Our target is a MoaD/ThiS family protein from a Candidatus Bathyarchaeota archaeon. Its site includes a strand surface with K6, F8, L60 and L87, the nearby R12 and R18, the stretch from G65 to N73, and P88 to V90 near the tail.

Here is the target sequence: MKVKVKYFAIFREITNKRDEELELQEGATVKDLLKILSDKYGKKFKDLVFNGEIVSDRVLMLVDGVNIYSLNNLETKLNENSTFVILPPVGGGG

Our binder is an antibody Fv, numbered sequentially along each chain, and it starts as: VH: EVKLVESGGGLVKPGGSLKLSCAASGFTLDDFLMSWVRQTPEKRLEWVATILAEFDESYSLDSVKGRFTFFRDNARNTLYLQMSSLRSEDTAMYFCSRLAFFSPKDYWGQGTLVTVSS VL: DVLMTQTPLSLPVGLGDQASISCRSSQSLLGSNGQSLLEWYLQKPGQSPKLLIYKGSSRASGVPDRFSGSGSGTDFTLKISRVEAEDLGVYYCFQIFQTPYTFGGGTKLEIK

The two are predicted to dock like this:
């Protein structure tokens, strides 16, 4: 199952990428995706996304334009060719 | 100071084309989700698109798909909207915006007027 | 698509009065985090829209405490406890629950 991740602001600095395609297991969730990315990009990524075991409320996450809070949060299932957007909503702009 | 300035609006006949610009200062445009929102003569607000990439990747209204192309020039820190096959119902004040998206702060330009009339 | 219905269309008030504006959505806007994916905007005469309320009830940066948002699910209310001249304009509710994101039709707050 292919998923495209699009990085914004600080997430671009951490990953050195604007976007990335990932191959995931069928039925993978947002939680599964975030664990893979945390393993790949390390503590800086993990600490921005998670506050302990819960998702930070400072990070905007969209699946196909829909906030994960409109869906099942971390348990939101991803689909073939889904686009996942990750953005800190408290940006450094003015 | 964050600032957004739209330009490129004008009077155009149905079927015509226009290219709108949104120049940003005070932040790096490419770091955020930028959106186009339009306001009709009846003062109704309508979200048009949220821009995902430098070249023609966006979430947008179905009614503008295939007619509106969204792109940006990161070197100039400027967002563009290329409109084609314009219709009278596209008549509106067009704003570029860094919408809040569940956060305490938004930013808008002053808007640029597009009038589609014979 | 999520339909957003505002009432009233026009609200004449005296300065110092209380004002109340209603917004109803065609489906629940309640997020899985327990917060509403609904915002309120004010457009003052000759200006662009500006955020007043996010998350259904949280005041945006710099917004006075005389503004309050309430409601959940499909029914939302914006209240102004004491209307001032700077509060005049058109108020819009806005859902970010799903695309296409949609605004309510607007409520014009004006001097009676």

Every structure and effect I describe comes from computer prediction, not from measurement. At each step we compare a variant with the best design so far, the parent sequence.

We begin with heavy D30Q, heavy S103F and light T99R, which together score above the starting design. Heavy S103 only grazes the target's P89, whereas phenylalanine lies against R58, L60, P89 and V90, plausibly covering a largely nonpolar patch. Light R99 turns a simple contact with target G65 into a backbone hydrogen bond, while heavy Q30 gives up salt bridges to target R12 and R18. We can't credit any one change, and all three enter the parent sequence.

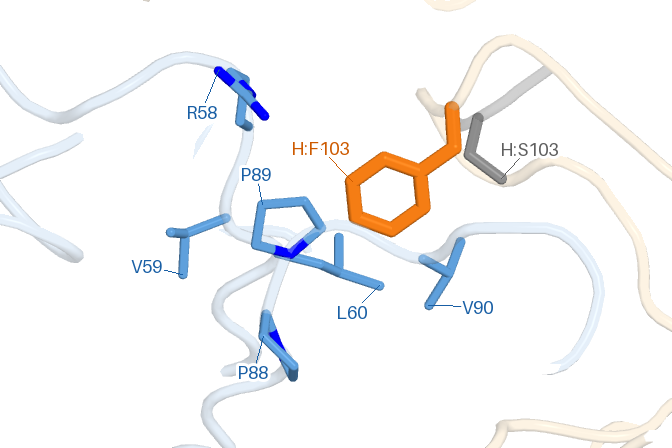
Heavy S103F beside target R58, L60, P89 and V90, with the old side chain gray, the new one orange and the target blue. Each close-up shows one of several predicted models, with close polar atoms joined by dashes; the text counts only contacts that most of the models share.

Next come heavy F55M, heavy Y107K and light R99K, and predicted affinity is lower. Heavy F55 rests against the target's K6, F8 and R18, contacts that methionine fails to hold. Light K99 bonds to the backbone of target D64 instead of G65, and heavy 107 makes no lasting contact either way. We keep the parent sequence.

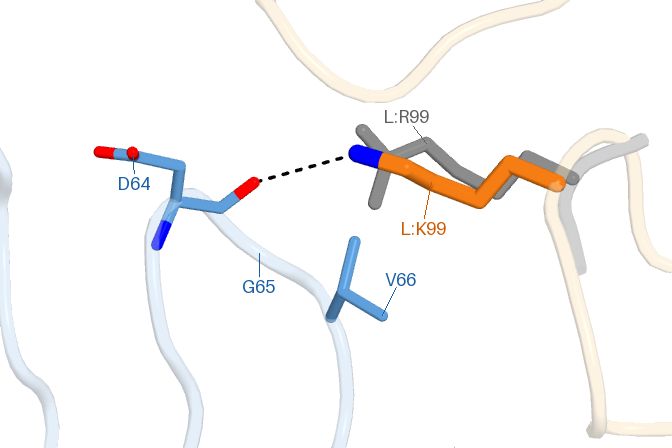
Light R99K near target D64, G65 and V66.

With heavy L33W, heavy F55Y and light N33T, the variant underperforms badly in silico and is dropped. In the parent sequence, heavy L33 meets target L87 and light N33 meets target Y69. Tryptophan may be too bulky there, but without a reliable model of the complex we can't assign blame.

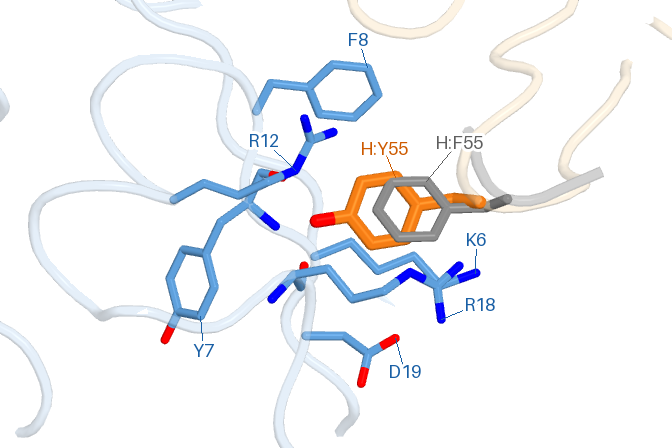
Heavy F55Y laid onto the earlier design's pose, near target K6, F8 and R18.

Now take heavy F55G alone. It is expected to hurt, so we leave it behind. The contacts with target K6, F8 and R18 vanish with the ring. Phenylalanine probably suits this spot because it can lie against both another ring and the carbon stems of basic side chains.

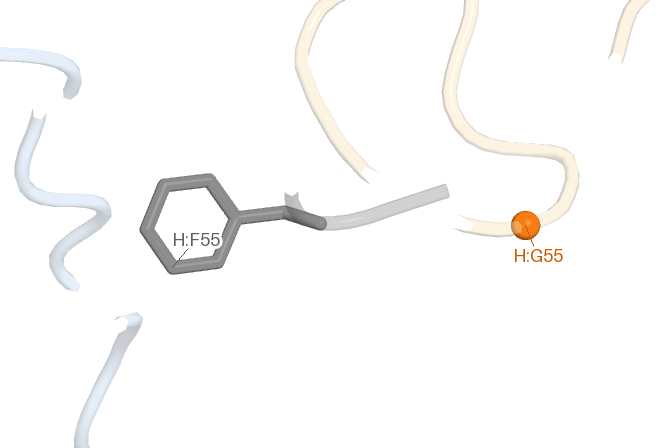
Heavy F55G, with the old binder laid onto the new pose and no target residue near enough to draw.

Light Y101K scores far below the parent sequence and is discarded. The tyrosine only brushes target G65, so its contacts don't explain why the variant has no dependable binding pose. Perhaps the ring supports the loop or the pairing of the heavy and light chains.

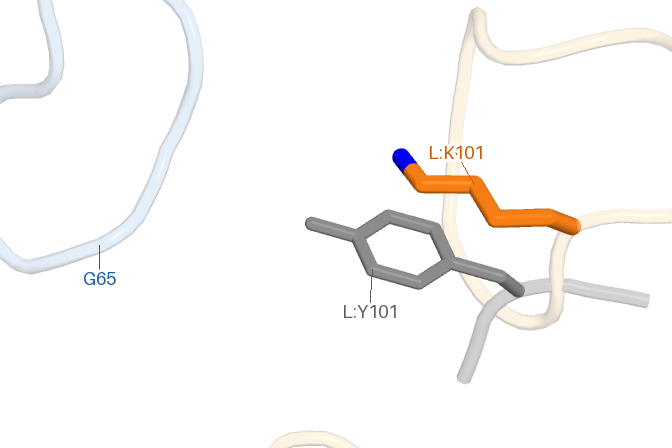
Light Y101K beside target G65.

For heavy G26R, heavy F55M and light F97L, predicted affinity is much lower, and again we stay put. Light L97 preserves the phenylalanine's contact and backbone hydrogen bond with target S70, and heavy 26 has no steady partner before or after. The visible losses include heavy F55's contacts and light R99's bond to target G65, though these may not account for so large a drop.

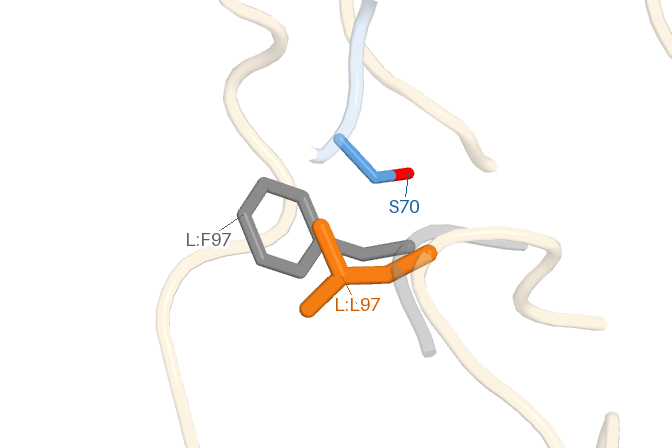
Light F97L beside target S70.

The following step combines heavy F32H, heavy F55Y and light R99T. It underperforms in silico and is set aside. Histidine keeps heavy 32 against target V90, but light T99 touches G65 without the hydrogen bond, and heavy D31 loses its salt bridge to R12. Heavy Y55 doesn't hold the phenylalanine's contacts, hinting that even a similar ring is no substitute.

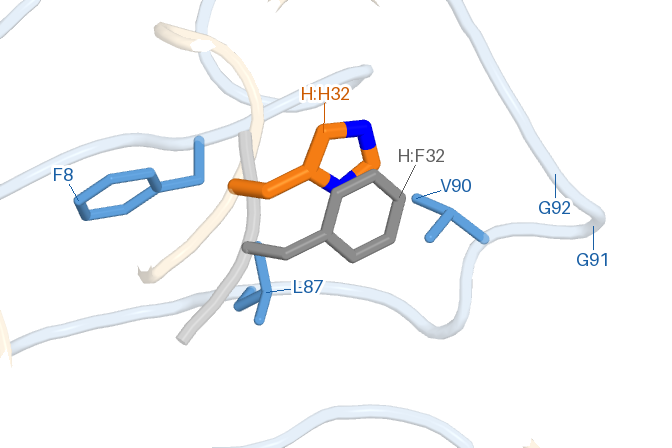
Heavy F32H near target F8, L87 and V90.

Light S32D is expected to hurt severely, so serine stays. Light S32 nestles against the target, hydrogen bonding to the backbone of I68, Y69, L71 and N73. With aspartate, the prediction can't place the binder with confidence. A small hydroxyl can donate a bond to backbone carbonyls, whereas a larger, negative carboxylate would probably be repelled.

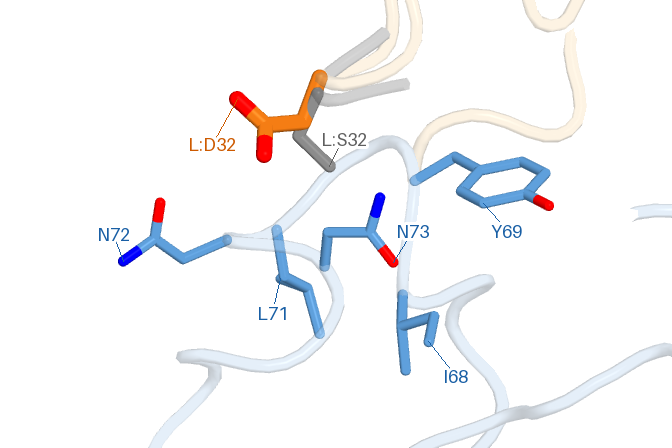
Light S32D among target I68, Y69, L71, N72 and N73.

What about heavy D31Y? It scores below the parent sequence, which we retain. Tyrosine gains contact with target A9 but forfeits the salt bridge to R12. I infer that matching the arginine's charge is worth more here than the added surface.

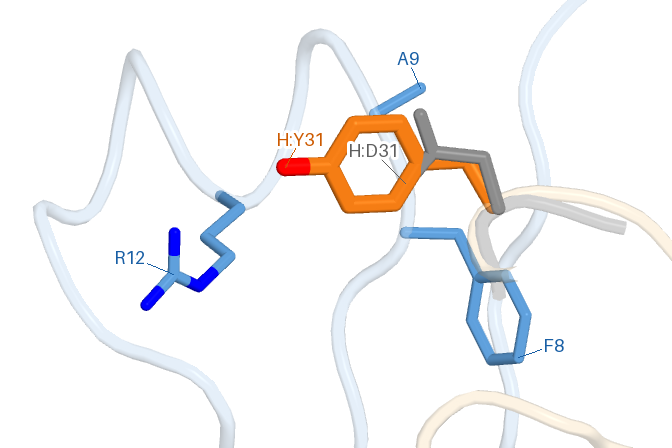
Heavy D31Y near target F8, A9 and R12.

Then we have heavy Y107R, light G31V and light F97Y, with far lower predicted affinity. Light G31 skims target Y69 and light F97 lies on S70, so extra bulk could crowd that region, while heavy Y107 has no steady partner. The variant yields no trustworthy pose to check this against, and none of it is kept.

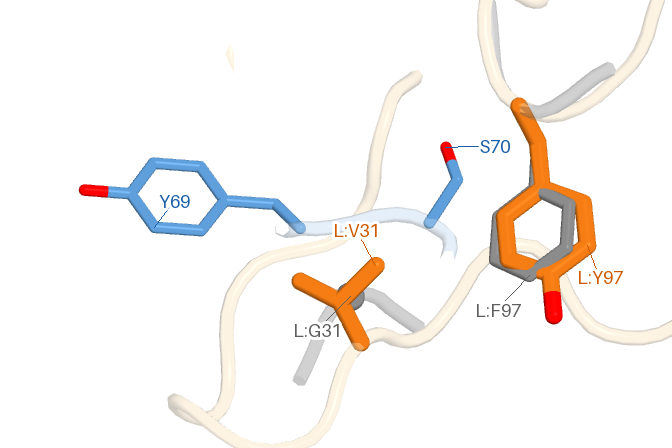
Light F97Y and G31V laid onto the earlier design's pose, near target Y69 and S70.

Heavy R98P scores about level with the parent sequence and isn't adopted. The arginine has only glancing contact with target V90 and G91, and proline has none that lasts. Apparently the arginine contributes little.

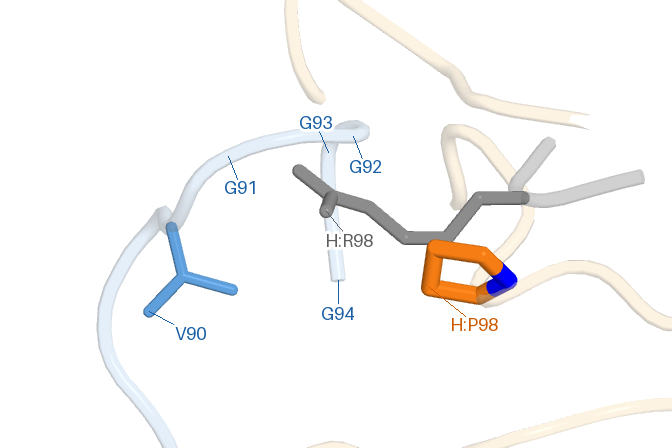
Heavy R98P near target V90 through G94.

At the same position, heavy R98Y outperforms the parent sequence in silico and takes its place. The glancing contact becomes firm packing against target V90. Since proline brought no gain, the benefit probably comes from a ring covering the valine, more than from removing a charge.

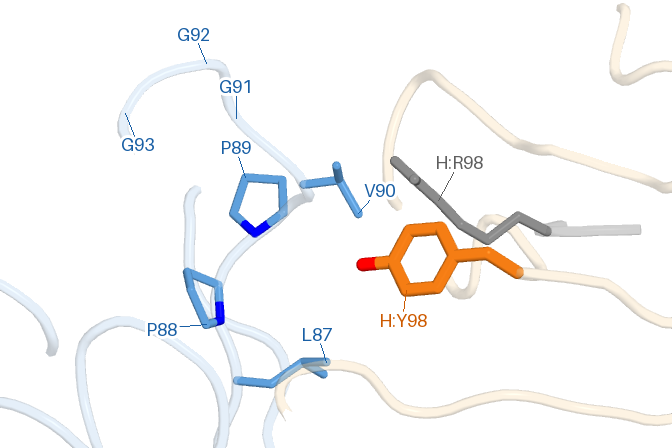
Heavy R98Y near target L87, P88, P89 and V90.

Heavy L52Y leaves predicted affinity essentially unchanged, so leucine remains. Leucine touches target K6, while tyrosine reaches L62 instead. It looks like an even trade.

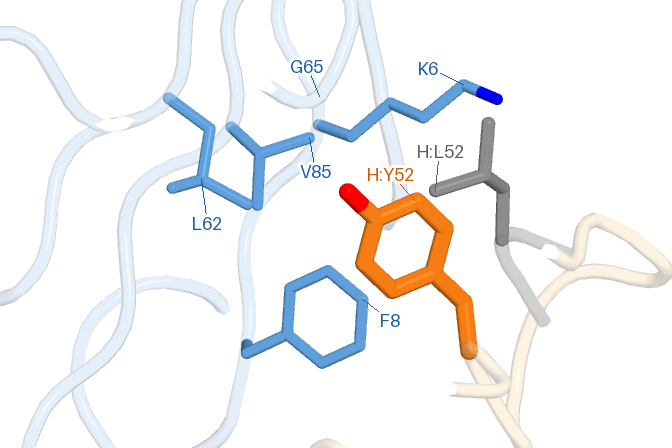
Heavy L52Y near target K6, F8, L62 and V85.

Light I96G is expected to hurt and isn't carried forward. Both residues merely skim target S70, but elsewhere heavy F102 loses target Y69 and heavy F103 loses P88. The effect seems indirect, perhaps because glycine loosens the loop and unsettles its neighbors.

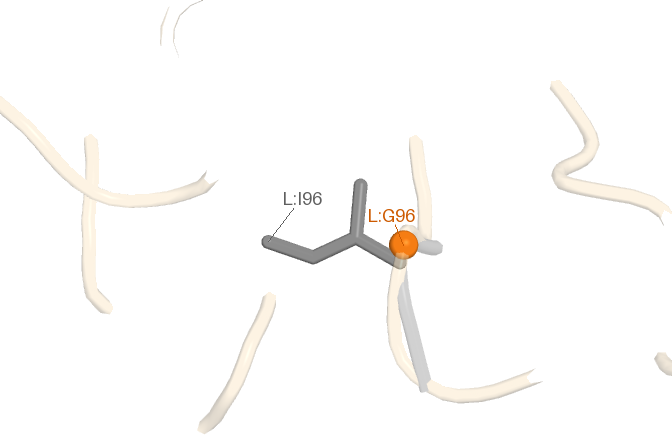
Light I96G, with no target residue near enough to draw.

Heavy A53V with heavy S58A scores above the parent sequence, and both changes are carried forward. Alanine 53 only grazes target K6, and neither new residue has a lasting target contact. Nearby heavy F55 does gain target D19, so the pair may adjust how the loop presents that ring, although we can't separate their effects.

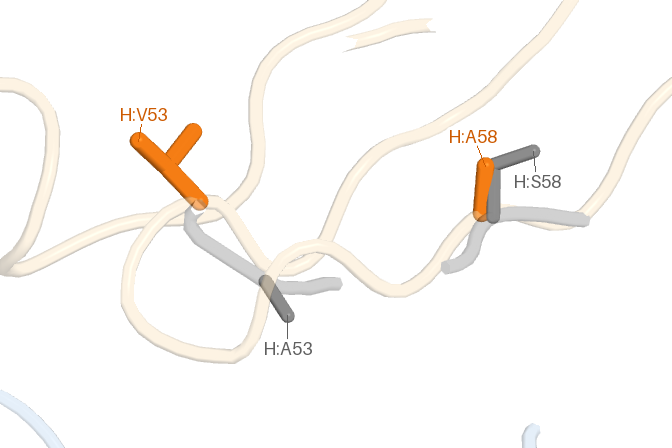
Heavy A53V and S58A, with the old binder laid onto the new pose and no target residue near enough to draw.

Light I96N makes no clear difference in silico, and we keep isoleucine. Asparagine skims target S70 just as lightly, and light K55 loses a salt bridge to target D57 at no evident cost. Set beside glycine, this suggests the position benefits from having a side chain, but not necessarily a nonpolar one.

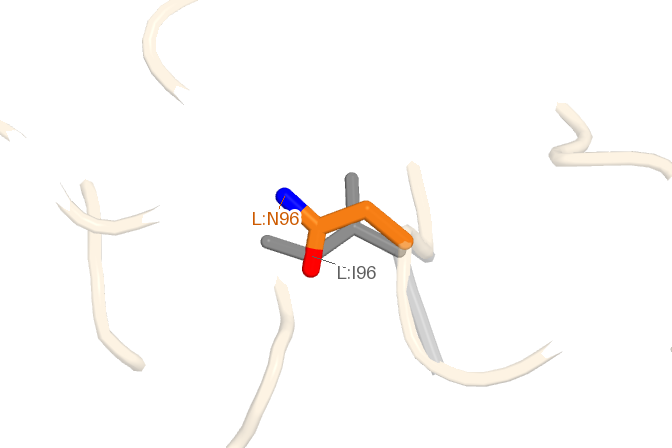
Light I96N, with no target residue near enough to draw.

Our best design, then, carries heavy D30Q, A53V, S58A, R98Y and S103F, plus light T99R. It scores far above the start, with a confidently modelled interface.

Here is its sequence: VH: EVKLVESGGGLVKPGGSLKLSCAASGFTLQDFLMSWVRQTPEKRLEWVATILVEFDEAYSLDSVKGRFTFFRDNARNTLYLQMSSLRSEDTAMYFCSYLAFFFPKDYWGQGTLVTVSS VL: DVLMTQTPLSLPVGLGDQASISCRSSQSLLGSNGQSLLEWYLQKPGQSPKLLIYKGSSRASGVPDRFSGSGSGTDFTLKISRVEAEDLGVYYCFQIFQRPYTFGGGTKLEIK

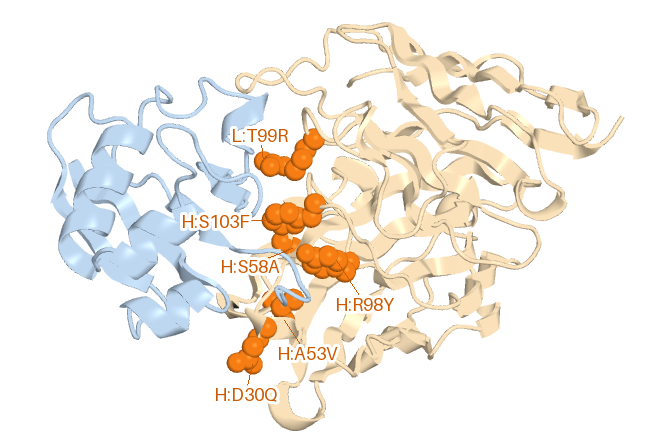
The final complex, with the target pale blue, the binder pale orange and side chains that differ from the start as orange spheres.

So what does this target want? The predictions favor aromatic rings over its nonpolar surfaces: heavy F55 across target K6, F8 and R18, heavy Y98 against V90 and, though never tested alone, heavy F103 over L60, P88 and P89. They favor acidic partners for its basic residues, most clearly heavy D31 for R12, with heavy E54 and E57 also pairing with R18 and K6 in the final model. Along its exposed backbone they favor hydrogen bond donors, above all the small serine at light 32, with heavy Y59 and light R99 reaching target G65.

They argue against aspartate at light 32, against losing the acid at heavy 31 or the phenylalanine at heavy 55, and against lysine at light 101 or glycine at light 96, even though those two positions hardly meet the target.